A phenylalanine on one helix sits at the centre of this binding site, with lysines and a glutamine beside it and a partly hydrophobic β-sheet close by. The target is the ribonuclease P protein component from an unclassified Candidatus Hydrogenedentes, and the binder is a nanobody.

Target sequence: MTGAASQRYFFPRTARITNKPLFQRVFSQGEKLWGRVFVCYVLVDAACERRLGLVVSRKVGGAVARNRVKRHIREFFRRNQHCMTPGLQLVVVARAPSATLSGTDCADELERLLGKHLRRDA

Starting nanobody: QVQLVESGGGSVQAGGSLRLSCAASGNTSSILAMGWFRQAPGKEREGVAALYTGTGSTYYADSVKGRFTVSLDNAKNTVYLQMNSLKPEDTALYYCAAMSLEDFDPDNFWSGFDYWGQGTQVTVSA

In silico complex, binder last:
Amino acid sequence: MTGAASQRYFFPRTARITNKPLFQRVFSQGEKLWGRVFVCYVLVDAACERRLGLVVSRKVGGAVARNRVKRHIREFFRRNQHCMTPGLQLVVVARAPSATLSGTDCADELERLLGKHLRRDA
Amino acid sequence: QVQLVESGGGSVQAGGSLRLSCAASGNTSSILAMGWFRQAPGKEREGVAALYTGTGSTYYADSVKGRFTVSLDNAKNTVYLQMNSLKPEDTALYYCAAMSLEDFDPDNFWSGFDYWGQGTQVTVSA
């Protein structure tokens, strides 16, 4: 695994939801996608870059578990953002069962939840 | 740490109005939502009205829609509950509450409120 492979996982600051009004807008106006281990909220703003926001509470576990879940979600976003609807504002809320997911299981769950908002070639 | 202090409770006859106030202090930048709960004697605490502090989007219990209005003064970090057309059934101890982003509960919006005031009594007589 070389530096070129690591760079494909870059998650720039402009791809992060970092302000309260945007979180609140996505929570109040966005489409809610229910899953066993995650709840995703999606709002499309064609004028904006795709963005990811995370909500991983203490219900998921201690700091190690929470950081692991956050890493899995960020890896999924980095690897798949070009297949997501342009302008997608995505907030992922982790539920307690997410704590035990592998990175592969996390990606599978998020892909299933996003459905039409993530398109892969046949 | 967030601290919440309510005021404005009291007694009023049915049909009357009251306005509750709640001042927030401490780490208020972490607050996603503020609002009001109430608990009548022998009943469980219930959500009444709340708003997101950034967008102002509001939520109301069905029993108070059209009668109660929640609002926010960002400059004072103060949330208000204007209660009009009060009924005896509105008699309760009213609590101010706040939710941080990390406590957001997608299954039940009202379950994410983790900061609480001491409560202020509202009594509506027939």
């Amino acid at each position: 695994m070389t530096g070129a492979a690591s760079q494909r996982y870059f998650f720039p600051r402009t791809a992060r939801i970092t302000n309260k009004p945007l979180f609140q807008r996505v929570f109040s106006q966005g489409e809610k996608l229910w899953g066993r281990v995650f709840v995703c909220y999606v709002l499309v703003d064609a004028a904006c870059e795709r963005r990811l926001g995370l909500v991983v509470s203490r219900k998921v576990g201690g700091a190690v578990a929470r950081n692991r879940v956050k890493r899995h979600i960020r890896e999924f976003f980095r690897r798949n953002q070009h297949c997501m609807t342009p302008g997608l504002q995505l907030v992922v809320v982790a539920r307690a069962p997410s704590a035990t997911l592998s990175g592969t299981d996390c990606a599978d769950e998020l892909e299933r939840l996003l459905g039409k908002h993530l398109r892969r070639d046949a | 740490q967030v601290q919440l202090v309510e005021s404005g409770g009291g007694s009023v006859q049915a049909g009357g109005s009251l306005r509750l106030s709640c001042a927030a202090s401490g780490n208020t930048s972490s607050i996603l939502a503020m609002g009001w709960f109430r608990q009548a004697p022998g009943k469980e605490r219930e959500g009444v009205a709340a708003l997101y502090t950034g967008t102002g989007s509001t939520y109301y219990a069905d029993s108070v829609k059209g009668r109660f209005t929640v609002s926010l003064d960002n400059a004072k970090n103060t949330v208000y509950l204007q209660m009009n057309s009060l009924k005896p059934e509105d008699t309760a101890l009213y609590y101010c509450a706040a939710m941080s982003l990390e406590d957001f509960d997608p299954d039940n919006f009202w379950s994410g409120f983790d900061y609480w005031g001491q409560g202020t009594q509202v009594t509506v007589s027939a």

Every structure and binding outcome here is computed, and none has been measured. Numbering runs sequentially along each chain, without an antibody scheme, and substitutions always refer to the binder.

That central residue is the target's Phe27. At the start, the binder's Leu32 in CDR1, Tyr52 in CDR2, and Leu101 and Phe104 in CDR3 all rest against it. CDR1 and CDR2 also hydrogen-bond to the target's Gln24, while CDR3 reaches across the sheet. This design is the initial running best, and each mutant is built from the running best and compared with it.

Predicted binding, given Phe104Val and Asp107Pro, drops. Phe104 lies against the target's Phe27, Tyr41 and Val93, while Asp107 touches the target's Trp34 and forms a salt bridge with its Arg95. The mutant has no reliable docked structure. Valine offers less surface than a ring and proline has no charge, so either could be responsible.

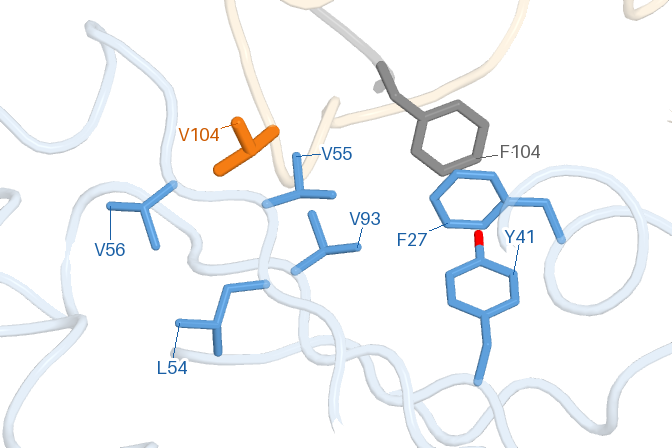
Phe104Val is overlaid on the earlier pose near target Phe27, Tyr41 and Val93, with the old side chain gray, the new one orange and target residues blue. Dashes in these pictures mark polar contacts in a single prediction; the text counts only contacts that most of the models share.

Here Leu32Phe, Phe104Tyr and Asn108Gly raise predicted binding greatly. Leu32 touches the target's Gln24 and Phe27; the larger Phe32 also reaches its Lys20 and Phe23, keeping the backbone hydrogen bond to Gln24. Tyr104 gives up the target's Val93 but gains a hydrogen bond to its Tyr41. Position 108 has no lasting contact either way. In CDR2, Tyr52 leaves the target's Ser28 and Thr53 loses its bond to Gln24. Broader aromatic packing and the added hydroxyl are plausible gains, though neither is isolated. All three substitutions enter the running best.

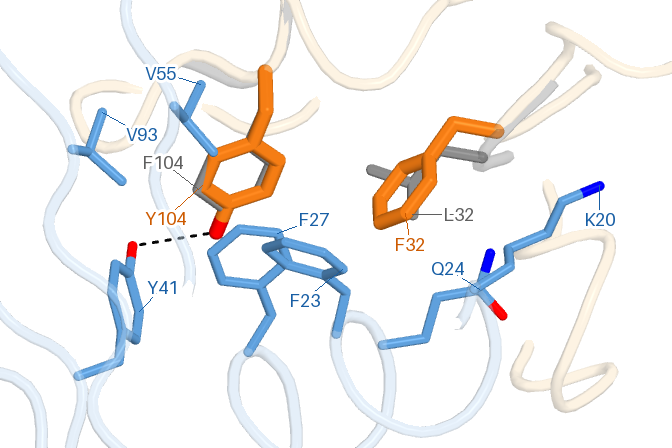
Leu32Phe and Phe104Tyr appear with target Lys20, Phe23, Gln24, Phe27 and Tyr41.

Tyr52Phe, Thr53Asn and Tyr104Trp render the binder neither more nor less potent in the prediction. Phe52 meets the target's Gln24 as tyrosine does, suggesting that the ring suffices. Thr53 now hydrogen-bonds to the target's Lys20, and Asn53 takes Gln24 instead. Trp104 keeps the contact with the target's Phe27 and the hydrogen bond to its Tyr41, but no longer packs against the latter. These conservative exchanges seem tolerated together, and the running best stands.

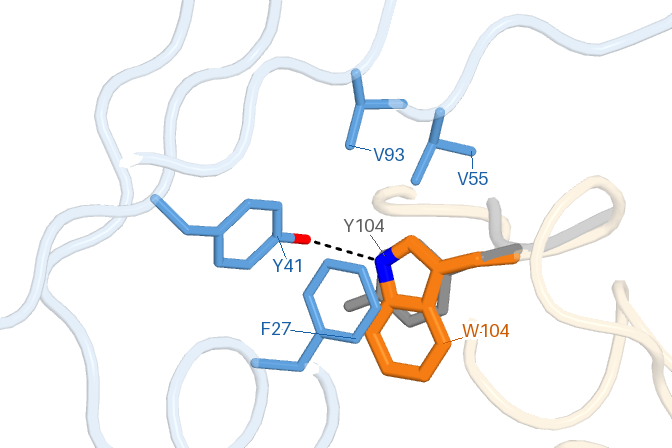
Tyr104Trp is drawn beside target Phe27, Tyr41, Val55 and Val93.

Modelled binding, given Thr53Val, Tyr104Phe and Pro106Val, drops steeply. Val53 cannot hydrogen-bond to the target's Lys20 and only grazes its Gln24, while Phe104 loses the bond to the target's Tyr41. Val106 retains proline's backbone bond to the target's Lys32 and its packing on Val39, Tyr41 and Val93, even adding Trp34. The lost hydroxyls may matter, as may the backbone restraint of proline, which contacts alone do not reveal.

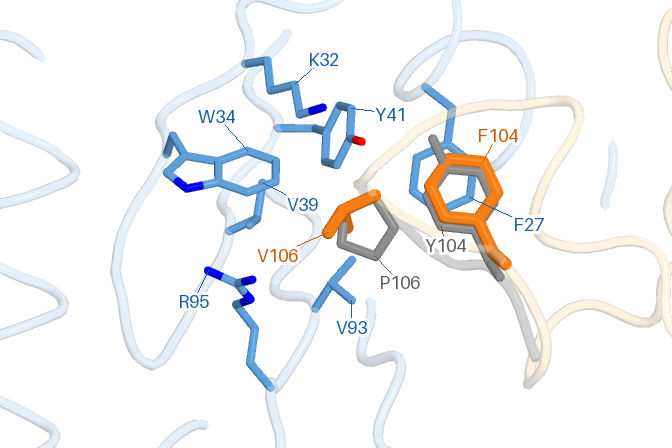
Pro106Val and Tyr104Phe are shown with target Phe27, Lys32, Trp34, Val39, Tyr41 and Val93.

Here Phe32Tyr and Tyr104His lower expected binding sharply, and the complex cannot be modelled with confidence. Both replaced rings lie against the target's Phe27. A hydroxyl at 32 may crowd the pocket beside the target's Phe23, and the smaller, more polar histidine may cover Phe27 and Tyr41 poorly. Aromatic character alone appears insufficient for at least one of these positions.

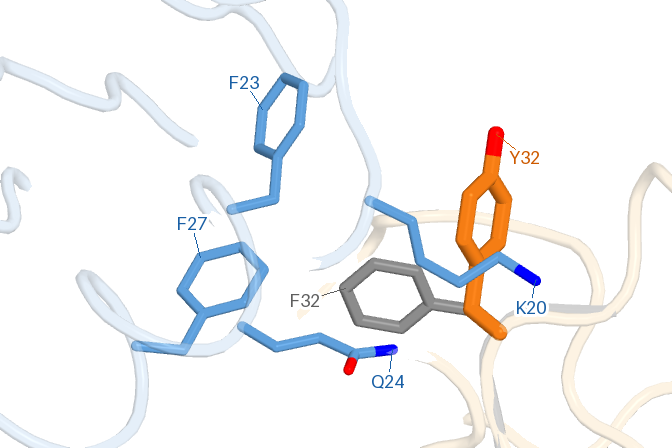
Phe32Tyr is superimposed on the earlier pose among target Lys20, Phe23, Gln24 and Phe27.

Ser100Leu and Tyr104Phe leave the binder's predicted potency about where it is. Neither residue at 100 holds a contact with the target. Phe104 still packs against the target's Phe27 and Tyr41 without the hydrogen bond, and the binder's Ser29 gains a backbone bond to the target's Lys20. Unless something compensates, the ring at 104 matters more than its hydroxyl. The running best is unchanged.

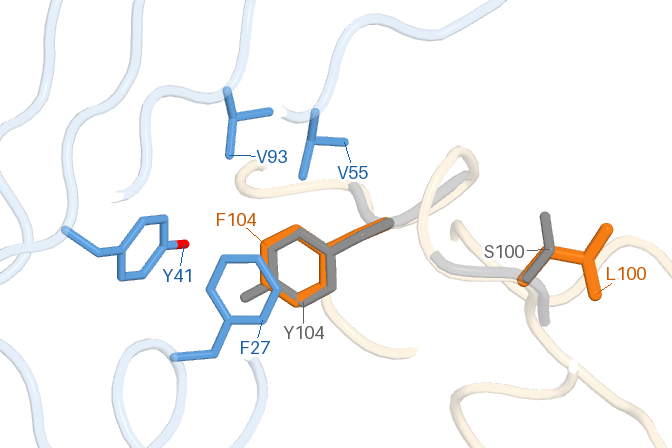
Tyr104Phe and Ser100Leu are displayed with target Phe27, Tyr41, Val55 and Val93.

Computed binding, given Leu101Pro and Asp105Val, falls a long way, with no dependable pose. Leu101 fills a hydrophobic patch formed by the target's Phe23, Phe27 and Val55, and Asp105 pairs with its Lys59. Proline probably reaches less far and may bend CDR3, while valine cannot form a salt bridge. The two effects are not separated.

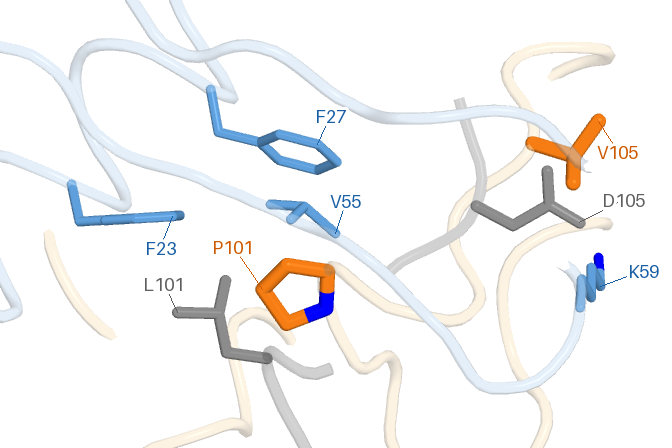
Leu101Pro and Asp105Val are shown with target Phe23, Phe27, Val55 and Lys59.

Here Thr53Val and Pro106Val lower predicted binding heavily, leaving the docking uncertain. Threonine's bond to the target's Lys20 becomes impossible, and the proline over its Val39 and Val93 is gone. This pair is costly even with Tyr104 in place, so the earlier mutant that shared it need not owe its decline to Tyr104Phe.

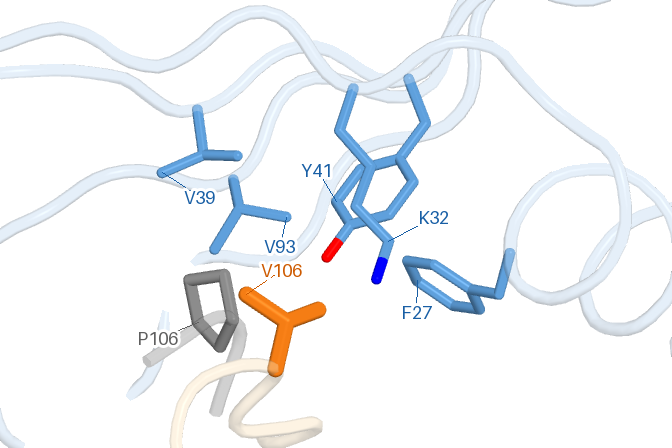
Pro106Val is drawn with target Phe27, Lys32, Val39, Tyr41 and Val93.

Ser100Leu, Phe109Pro and Trp110Phe render the binder far less potent in the model. None of these positions steadily touches the target, before or after. Yet Phe32 loses its backbone bond to the target's Gln24, Thr55 leaves the target's Pro21, and Leu101 leaves the target's Val55, although Pro106 gains its Trp34. Since Ser100Leu appeared in a neutral mutant, the changes at 109 and 110 are the likelier cause, perhaps by removing support for the CDR3 fold.

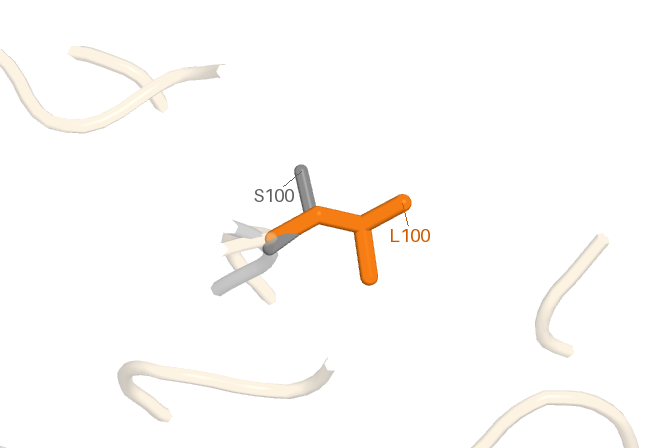
Ser100Leu is shown with no target residue close enough to draw.

Expected binding, given Tyr104Arg and Pro106Leu, drops severely, and no trustworthy complex emerges. The original residues cover the target's Phe27, Tyr41, Val39 and Val93. Arginine brings positive charge to a largely nonpolar patch on a basic protein, and leucine replaces a compact ring with a longer, freer side chain. Either could disrupt the fit.

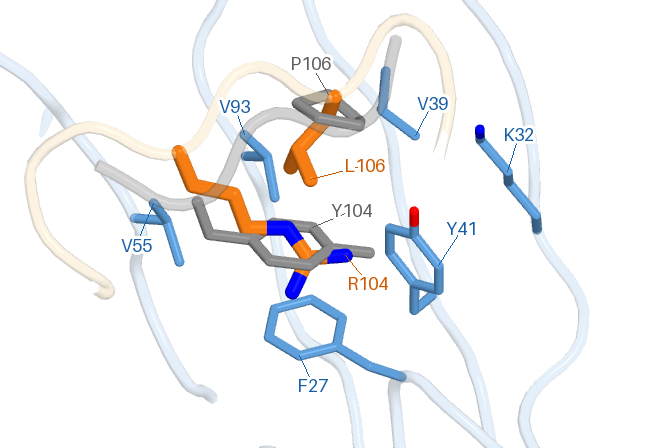
Pro106Leu and Tyr104Arg appear with target Phe27, Lys32, Val39, Tyr41 and Val93.

Here Asp105Arg and Pro106Leu lower computed binding by a wide margin, again without a settled pose. Arginine puts a like charge where aspartate pairs with the target's Lys59. Repulsion is plausible, but the loss of proline from the target's sheet could also account for the result.

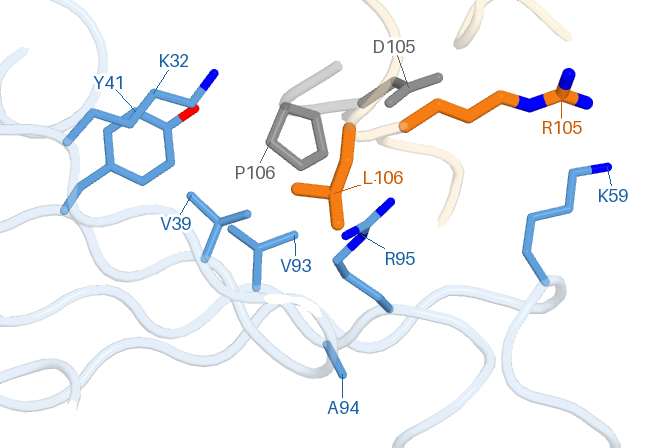
Pro106Leu and Asp105Arg are drawn with target Lys32, Val39, Tyr41, Lys59 and Val93.

Phe32Ile and Pro106Ser render the binder much less potent by prediction, and its placement is unresolved. Branched isoleucine probably cannot span the target's helix from Lys20 to Phe27 as the ring does. Serine offers little hydrophobic surface to the target's Val39 and Val93, and it loosens the loop backbone.

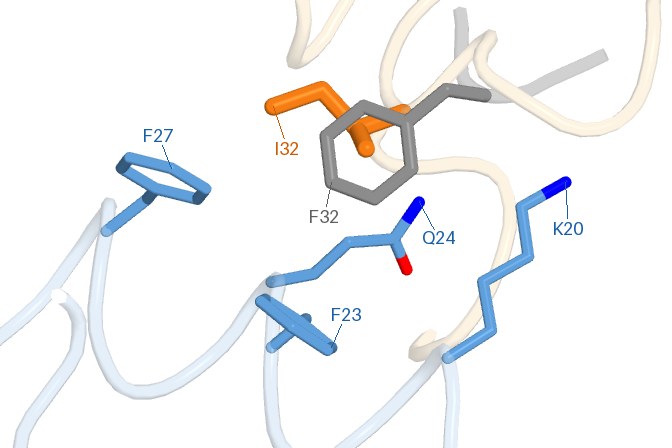
Phe32Ile is shown against target Lys20, Phe23, Gln24 and Phe27.

Predicted binding, given Ser100Arg and Ser111Gly, rises. Neither CDR3 position has a persistent target contact in either form, so the contacts do not explain the gain. An effect on loop shape is possible. Both substitutions are carried into the running best.

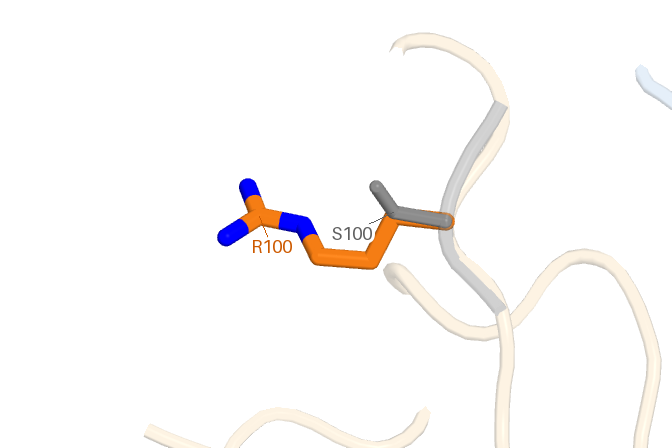
Ser100Arg is displayed with no target residue near enough to include.

Here Phe32Met, Tyr52Val and Gly54Ala lower modelled binding greatly, leaving no convincing pose. All three original residues meet the target's Gln24: Phe32 and Tyr52 with their rings, Phe32 and Gly54 through backbone hydrogen bonds. Two flat surfaces disappear, and alanine's methyl may strain the CDR2 turn, so the grip on this glutamine could suffer in several ways.

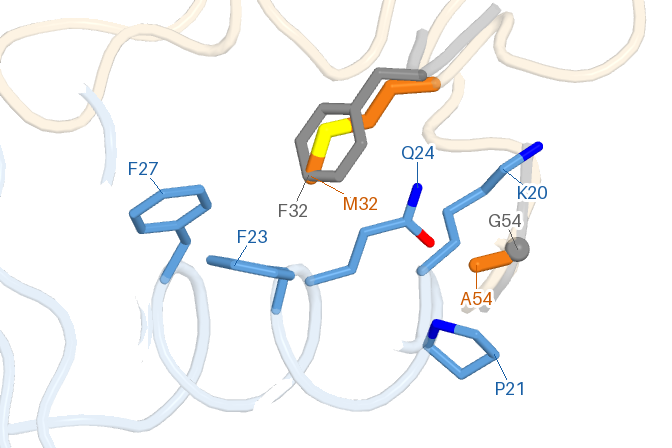
Phe32Met and Gly54Ala are overlaid on the earlier pose beside target Lys20, Pro21, Phe23, Gln24 and Phe27.

Phe32Leu, Thr55Ser and Pro106Val render the binder far less potent as modelled, with no reliable docking. Leucine at 32 covered less of the helix in the starting design. Serine lacks the methyl that may help Thr55 rest on the target's Pro21, and valine again displaces the proline on the sheet. No single substitution can be blamed.

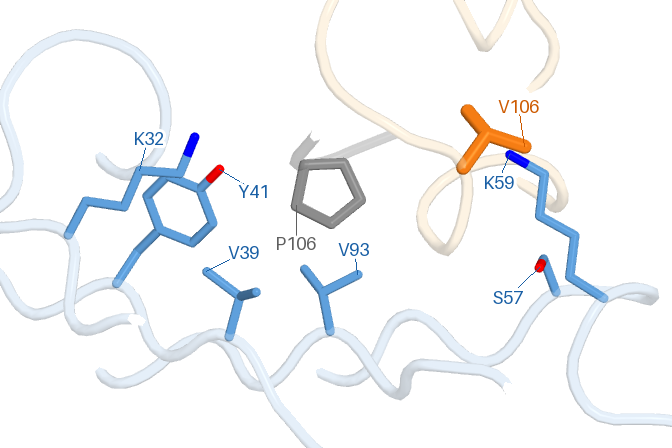
Pro106Val is superimposed on the earlier pose near target Lys32, Val39, Tyr41 and Val93.

Computed binding, given Ser57Thr and Asp105Asn, rises. The binder's Ser57 has no lasting contact, and Thr57 only brushes the target's Ser28. By now Asp105 merely grazes the target's Lys59, as does Asn105, so there is no steady salt bridge to sacrifice. Such faint contacts do not account for the improvement, but they suggest that 105 needs no negative charge. Both substitutions join the running best.

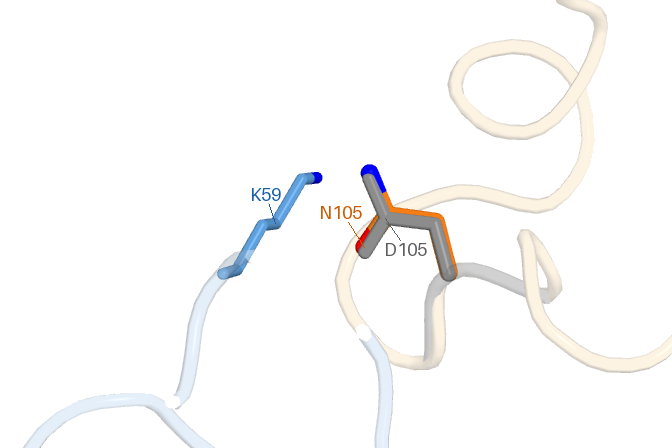
Asp105Asn is drawn next to target Lys59.

Here Thr57Ser, Arg100Leu and Tyr104Phe lower predicted binding. Position 57 still skims the target's Ser28, and 100 remains without steady contact. Phe104 keeps its packing but loses the hydrogen bond to the target's Tyr41. Because Tyr104Phe was tolerated earlier alongside leucine at 100, giving up Arg100 or Thr57 may contribute. The running best is retained.

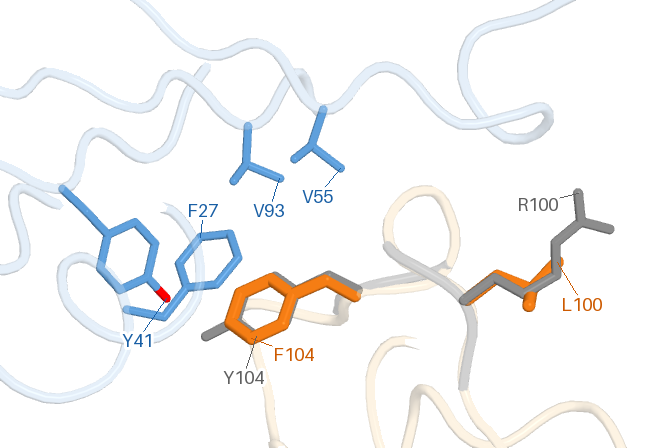
Tyr104Phe and Arg100Leu appear with target Phe27, Tyr41, Val55 and Val93.

The best design overall carries Leu32Phe, Ser57Thr, Ser100Arg, Phe104Tyr, Asp105Asn, Asn108Gly and Ser111Gly. It is predicted to bind far better than the start, with a confidently modelled interface.

Final nanobody: QVQLVESGGGSVQAGGSLRLSCAASGNTSSIFAMGWFRQAPGKEREGVAALYTGTGTTYYADSVKGRFTVSLDNAKNTVYLQMNSLKPEDTALYYCAAMRLEDYNPDGFWGGFDYWGQGTQVTVSA

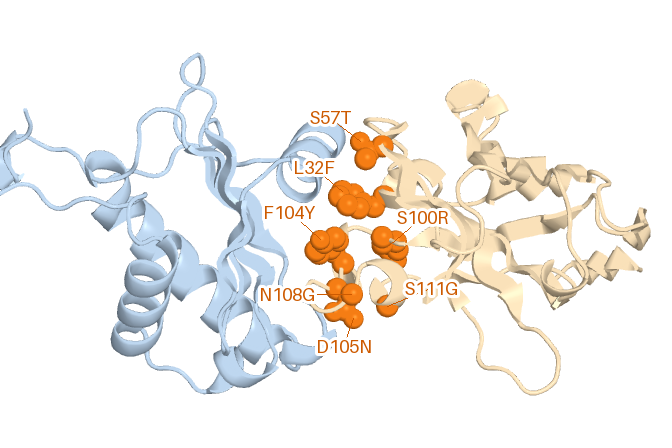
The whole final complex shows the target in pale blue and the binder in pale orange, with side chains that differ from the start as orange spheres.

The predictions favor a hydrophobic collar around the target's Phe27: phenylalanine at binder position 32, leucine at 101, and a large aromatic at 104, preferably tyrosine, which can also bond to the target's Tyr41. Along the helix they favor backbone hydrogen bonds from the binder's Ile31 to the target's Lys20, and from its Phe32, Gly54 and Thr55 to the target's Gln24, supported by a ring at 52 and a polar side chain at 53. On the sheet they favor the binder's Pro106 over the target's Val39 and Val93, with Asp107 paired to the target's Arg95. Neutral asparagine serves at 105, and Thr57, Arg100 and glycines at 108 and 111 accompany predicted gains without clear contact explanations.

The predictions argue against replacing Phe32 or Pro106, putting small or charged residues at 104, introducing proline at 101 or 107, and disturbing the binder's Phe109 and Trp110. Each warning comes from combined substitutions, so it is firmest where it recurs, at positions 32 and 106.